The binder covers a largely helical patch on a GCN5-related N-acetyltransferase from Actinomycetes, where leucines, alanines and a tryptophan form a greasy surface bordered by arginines. Every structure here, and every verdict on binding, comes from prediction rather than measurement.

The target sequence: MTVHIDQAAPHEIEACAAIFAAAFLDDAVLRAFVRGDHHREERLTEMLVAELRSGPAYSGVIDVARTEPGGPPVGAAAWEGPDGHAPWWVRLGQAPRLLHAIGLRHARPSLRALAAFGEARPTDPHWYLADIAVAPTAQGLGVGSALLRHRLGAIDDGPRLPAYLEATTPGSRRLYTRWGFEPTGRIVVDDAEATAMTRPAAA

The starting binder, a 70-residue miniprotein: SKDEILEKLYKHDGALIVALAYGGTDDPEEVKRPLEERLRRLGVTDPEEIAEVLDDAMGIREFYRYIINN

The binder engages through its first and third helices. Its Leu6, Tyr10 and Ile60 gather around target Leu104, while Phe63, Tyr64, Tyr66 and Ile67 spread across the neighbouring leucines. Its acidic side chains pair with target Arg105 and Arg108. Each variant is made from, and compared with, the incumbent, the best design so far. Replaced residues always belong to the binder.

With arginine in place of Lys2 and phenylalanine in place of Asp3, the first variant is predicted to bind far worse. At the start of helix 1, Lys2 lies near the like charge of target Arg105, and Asp3 forms a salt bridge with it. Keeping the positive charge while removing the negative one plausibly hurts, although no reliable pose emerges to show it.

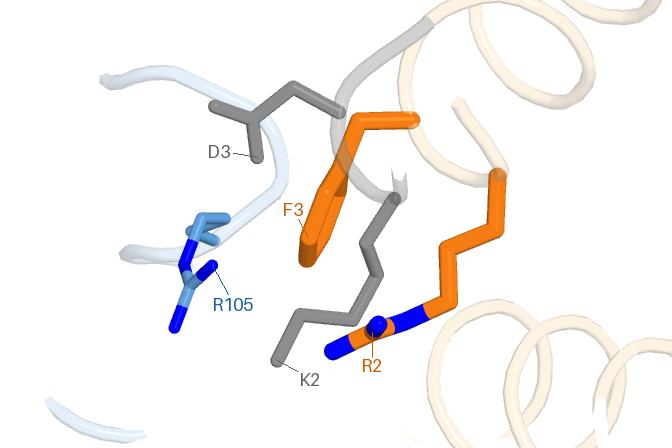
Arginine in place of Lys2 and phenylalanine in place of Asp3 beside target Arg105, with old side chains gray, new ones orange and target residues blue. Throughout, dashed lines are the polar contacts of just the one model drawn; some don't hold up in repeat predictions, and the text doesn't count them.

Arginine in place of Tyr10, with leucine in place of Ile60, comes out far behind in the prediction. Tyr10 rests on target Leu99 and Leu104, and Ile60 on Leu104. The new pose is uncertain, but a charged group seems a poor substitute for a ring among leucines.

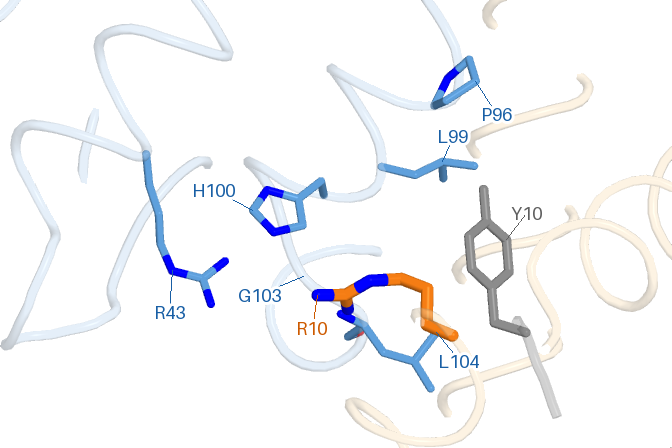
Arginine in place of Tyr10, near target Leu99, His100 and Leu104.

Leucine in place of Met58 and valine in place of Phe63, both on helix 3, make predicted affinity much lower. Met58 only grazes target Arg108, whereas Phe63 spans Leu98, Leu99, Ala107 and Leu114. The model finds no convincing complex, perhaps because valine cannot fill that space.

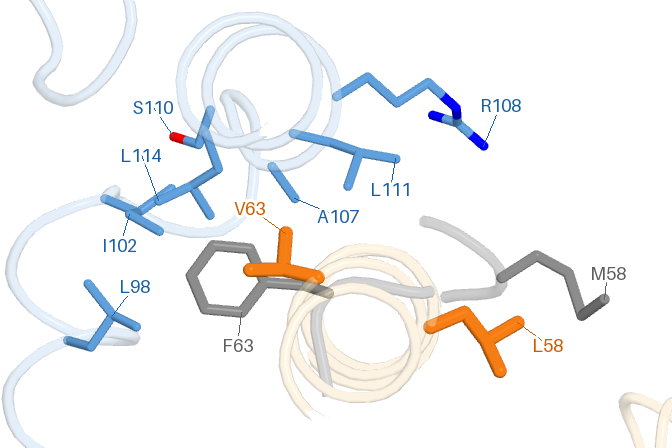
Leucine in place of Met58 and valine in place of Phe63, with target Leu98, Ala107, Arg108 and Leu114.

A variant with isoleucine in place of Leu6, glutamate in place of Tyr10 and methionine in place of Tyr22 is predicted to bind worse. These helix 1 positions normally cover target Leu104, Arg105, Leu99 and Trp88. No dependable pose separates the effects, though a charge again displaces the ring at position 10.

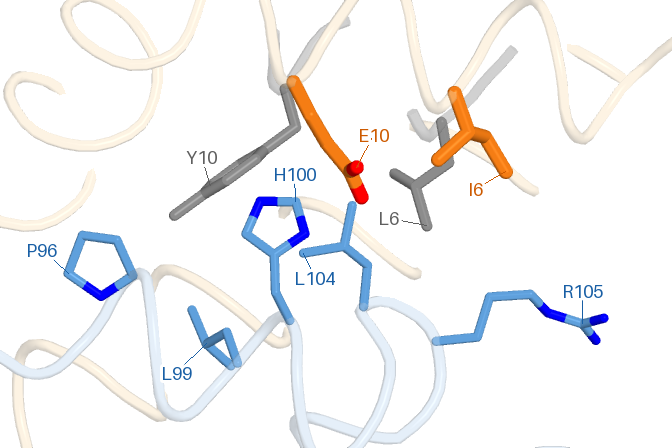
Isoleucine in place of Leu6 and glutamate in place of Tyr10, overlaid on the incumbent's pose near target Leu99, Leu104 and Arg105.

Aspartate in place of Glu62 and valine in place of Ile67 are predicted to be tolerated, with little change either way. The shorter acid loses the salt bridge to target Arg108. Valine gives up Leu92 but keeps the packing and backbone hydrogen bond with Arg91. Both helix 3 positions appear to allow trimming, but the incumbent stays.

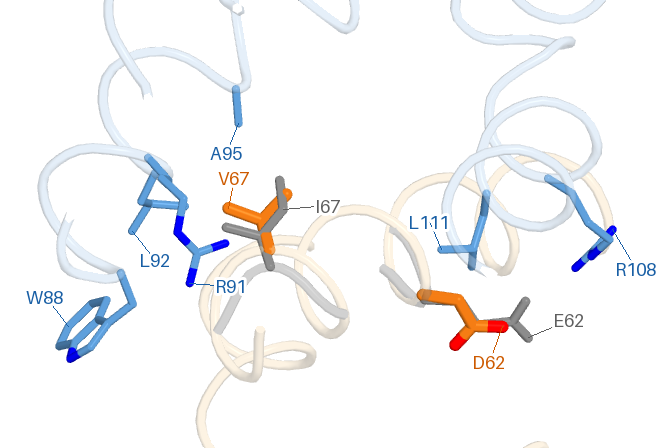
Aspartate in place of Glu62 and valine in place of Ile67, with target Arg91, Leu92 and Arg108.

Isoleucine in place of Asp3, together with serine in place of Ile67, is predicted to be severely damaging. The pair removes a salt bridge to target Arg105 and the hydrophobic bulk against Arg91 and Leu92. Either loss could explain why no clear pose forms.

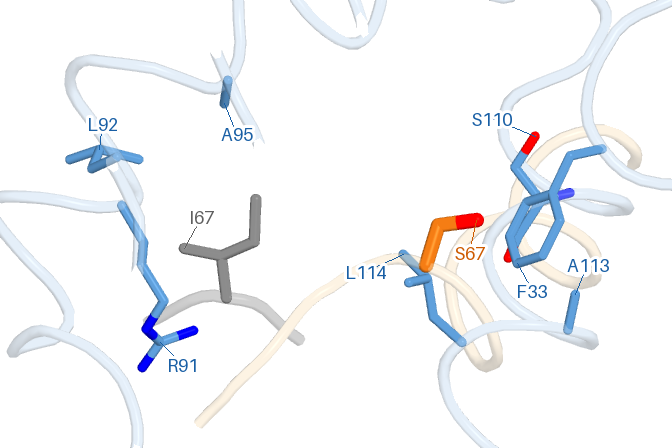
Serine in place of Ile67, overlaid on the incumbent's pose near target Arg91 and Leu92.

Given glutamine in place of Leu6 and arginine in place of Met58, the binder is much less likely to bind, by the model. Its placement is unresolved. Glutamine brings a polar amide to the contact with target Leu104, and the added arginine may repel target Arg108.

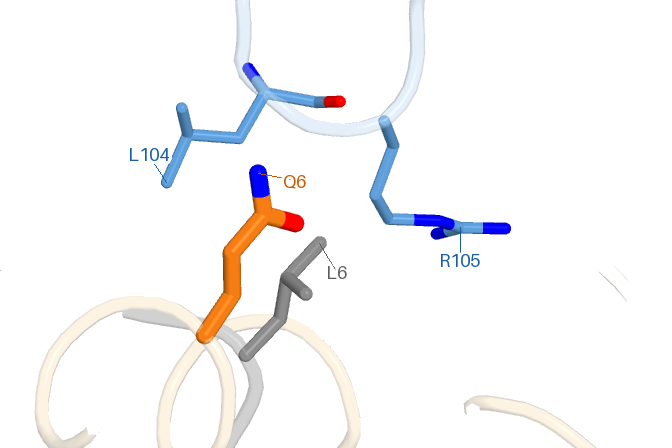
Glutamine in place of Leu6, overlaid on the incumbent's pose beside target Leu104 and Arg105.

Serine in place of Lys2 and valine in place of Ile68 come out ahead in the prediction, and both pass into a new incumbent. Serine makes no lasting target contact, while valine, at the end of helix 3, still leans on target Trp88. Relief of repulsion between Lys2 and target Arg105 is a plausible cause, though neither replacement is tested alone.

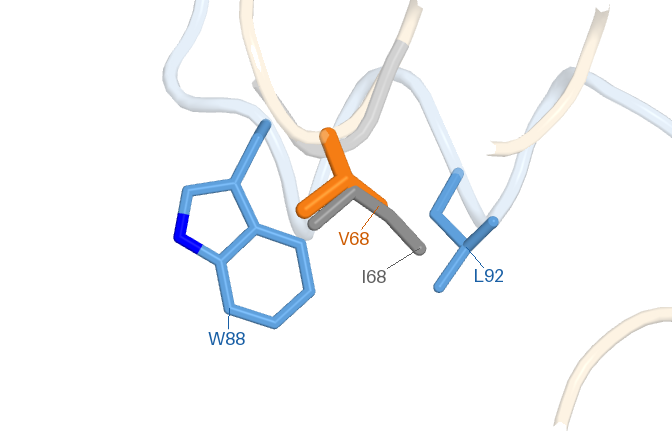
Valine in place of Ile68, beside target Trp88 and Leu92.

Predicted affinity falls steeply with serine in place of Asp3, asparagine in place of Glu62 and tryptophan in place of Tyr66. The acids that pair with target Arg105 and Arg108 both disappear. So does the tyrosine that lies across Leu111, Leu114 and Ala115 and hydrogen-bonds to the Leu114 backbone. Without a trustworthy pose, blame cannot be divided.

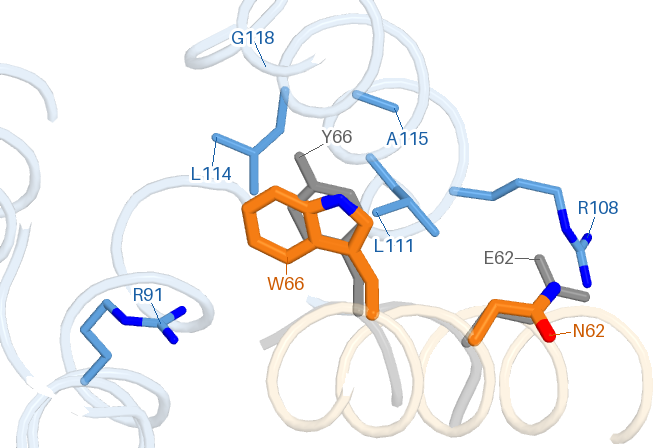
Asparagine in place of Glu62 and tryptophan in place of Tyr66, overlaid on the incumbent's pose near target Arg108, Leu111 and Leu114.

Threonine in place of Ile60 and aspartate in place of Val68 leave the binder far behind in the prediction. The old side chains meet target Leu104 and Trp88, respectively. The new complex is ill defined, and polar groups probably suit these oily surfaces badly.

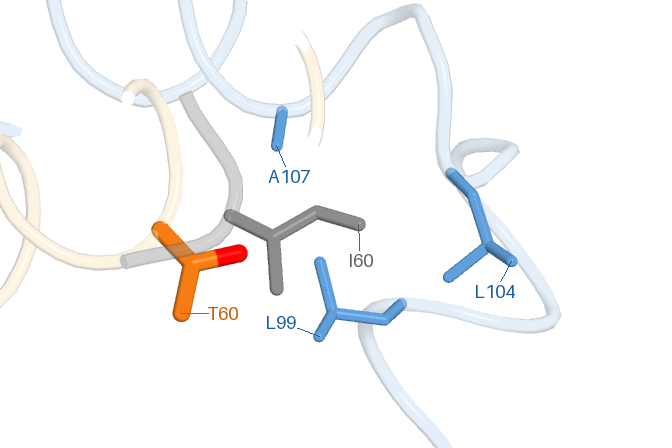
Threonine in place of Ile60, overlaid on the incumbent's pose near target Leu99, Leu104 and Ala107.

Leucine in place of Ile60, with isoleucine in place of Val68, is predicted to bind far worse. Both remain hydrophobic, as suits target Leu104 and Trp88, and the second merely restores the starting residue. The earlier contacts do not explain why the model loses the pose.

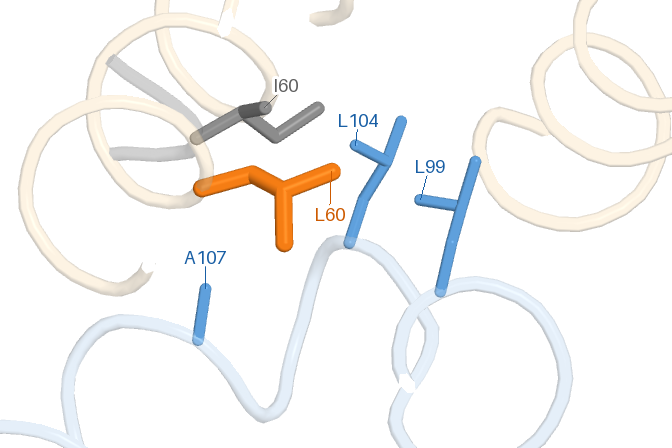
Leucine in place of Ile60, with target Leu99, Leu104 and Ala107.

When leucine in place of Ile60 accompanies phenylalanine in place of Tyr66, predicted affinity is much lower. Phenylalanine lacks the hydroxyl that presumably bonds to the backbone of target Leu114. That loss may matter, but the pose is unreliable and the leucine could also contribute.

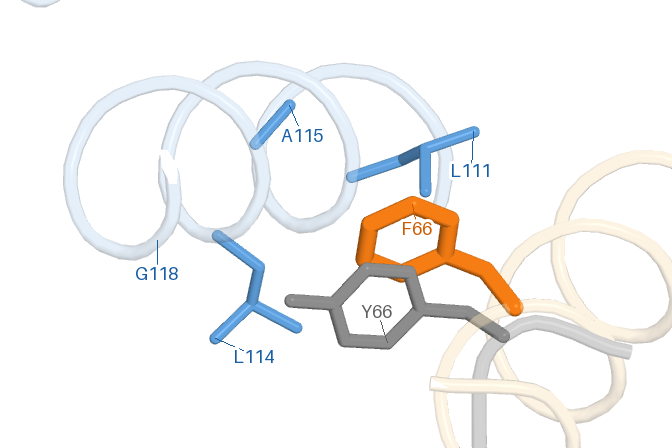
Phenylalanine in place of Tyr66, near target Leu111, Leu114 and Ala115.

Asparagine in place of Glu62 and threonine in place of Ile67 are predicted to be highly damaging. The old residues hold target Arg108 and Arg91, and no firm pose survives. Since the similarly sized aspartate and valine are tolerated here, the likely problem is lost charge at 62, added polarity at 67, or both.

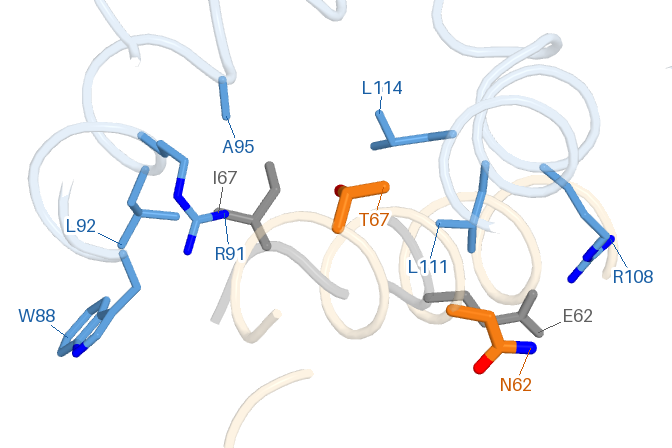
Asparagine in place of Glu62 and threonine in place of Ile67, overlaid on the incumbent's pose near target Arg91, Leu92 and Arg108.

With phenylalanine in place of Tyr22, leucine in place of Ile50 and serine in place of Ala51, the binder is predicted to bind better, and all three are carried forward. Phe22 keeps target Trp88 and adds Leu92, and binder Asn70 picks up a backbone hydrogen bond to Arg91. A less polar ring may suit this patch. Positions 50 and 51 on helix 3 make no stable target contact, but could act indirectly.

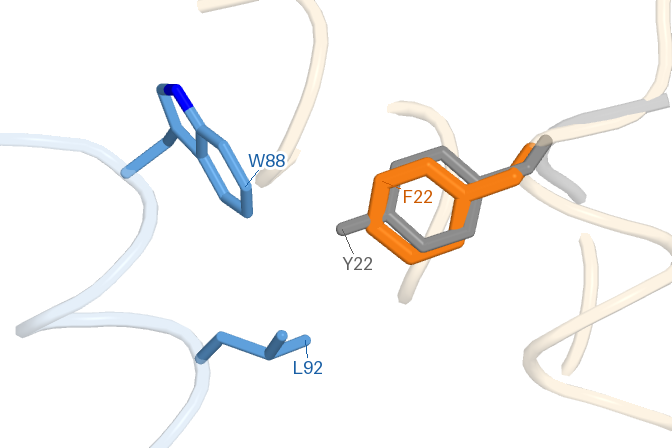
Phenylalanine in place of Tyr22, beside target Trp88 and Leu92.

Leucine in place of Ile60, now with tyrosine in place of Arg61, comes out ahead in the prediction, and both are kept. Leu60 reaches target Leu99 as well as Leu104, while position 61 has no regular target contact before or after. Binder Tyr10 gains target Leu99 and His100, and Ile67 gains Trp88, although Phe22 loses Leu92 and Phe63 loses Leu114. Because Leu60 also appears in three losing variants, its value seems to depend on the surrounding sequence.

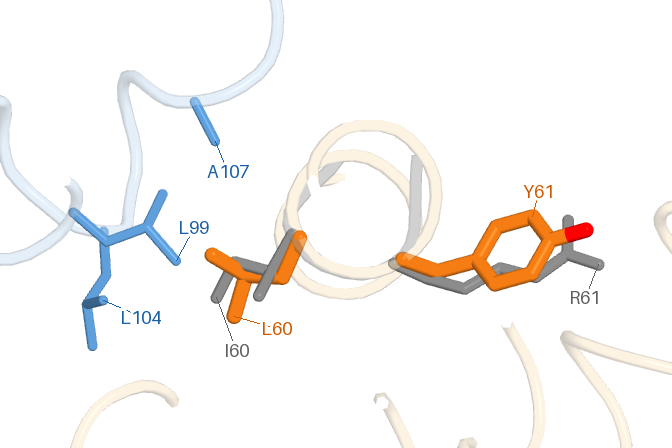
Leucine in place of Ile60 and tyrosine in place of Arg61, with target Leu99, Leu104 and Ala107.

This variant is the best overall, with a confidently modelled interface and far higher predicted affinity than the start. It carries Ser2, Phe22, Leu50, Ser51, Leu60, Tyr61 and Val68.

The final sequence: SSDEILEKLYKHDGALIVALAFGGTDDPEEVKRPLEERLRRLGVTDPEELSEVLDDAMGLYEFYRYIVNN

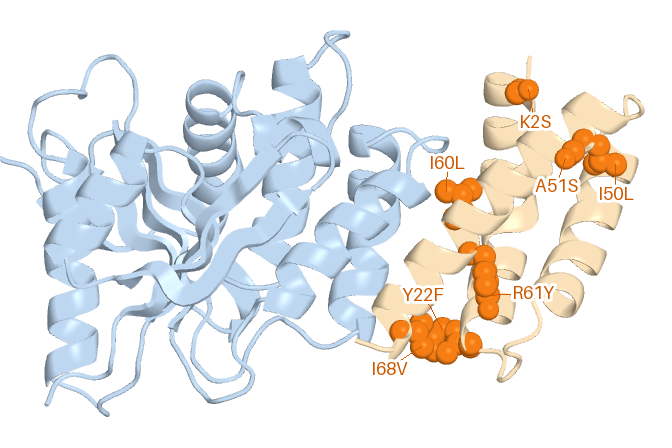
The final complex, with the target pale blue, the binder pale orange and side chains that differ from the start as orange spheres.

For this target, the predictions favor a hydrophobic face edged with acids. Binder positions 6 and 60 want aliphatic side chains against target Leu104. Aromatic rings at 10, 63, 64 and 66 cover the leucine-rich middle, with tyrosine preferred at 66. Phenylalanine at 22 and isoleucine or valine at 67 serve the end around target Trp88 and Arg91, where binder Asn70 adds backbone hydrogen bonds. Acids at 3, 55 and 62 complement target Arg105 and Arg108.

The predictions argue against positive charge near those arginines, removing the acids at 3 or 62, shrinking Phe63, and polar or charged replacements at 6, 10, 60, 67 or 68. Every replacement is tried in company, so these preferences are inferences from combinations.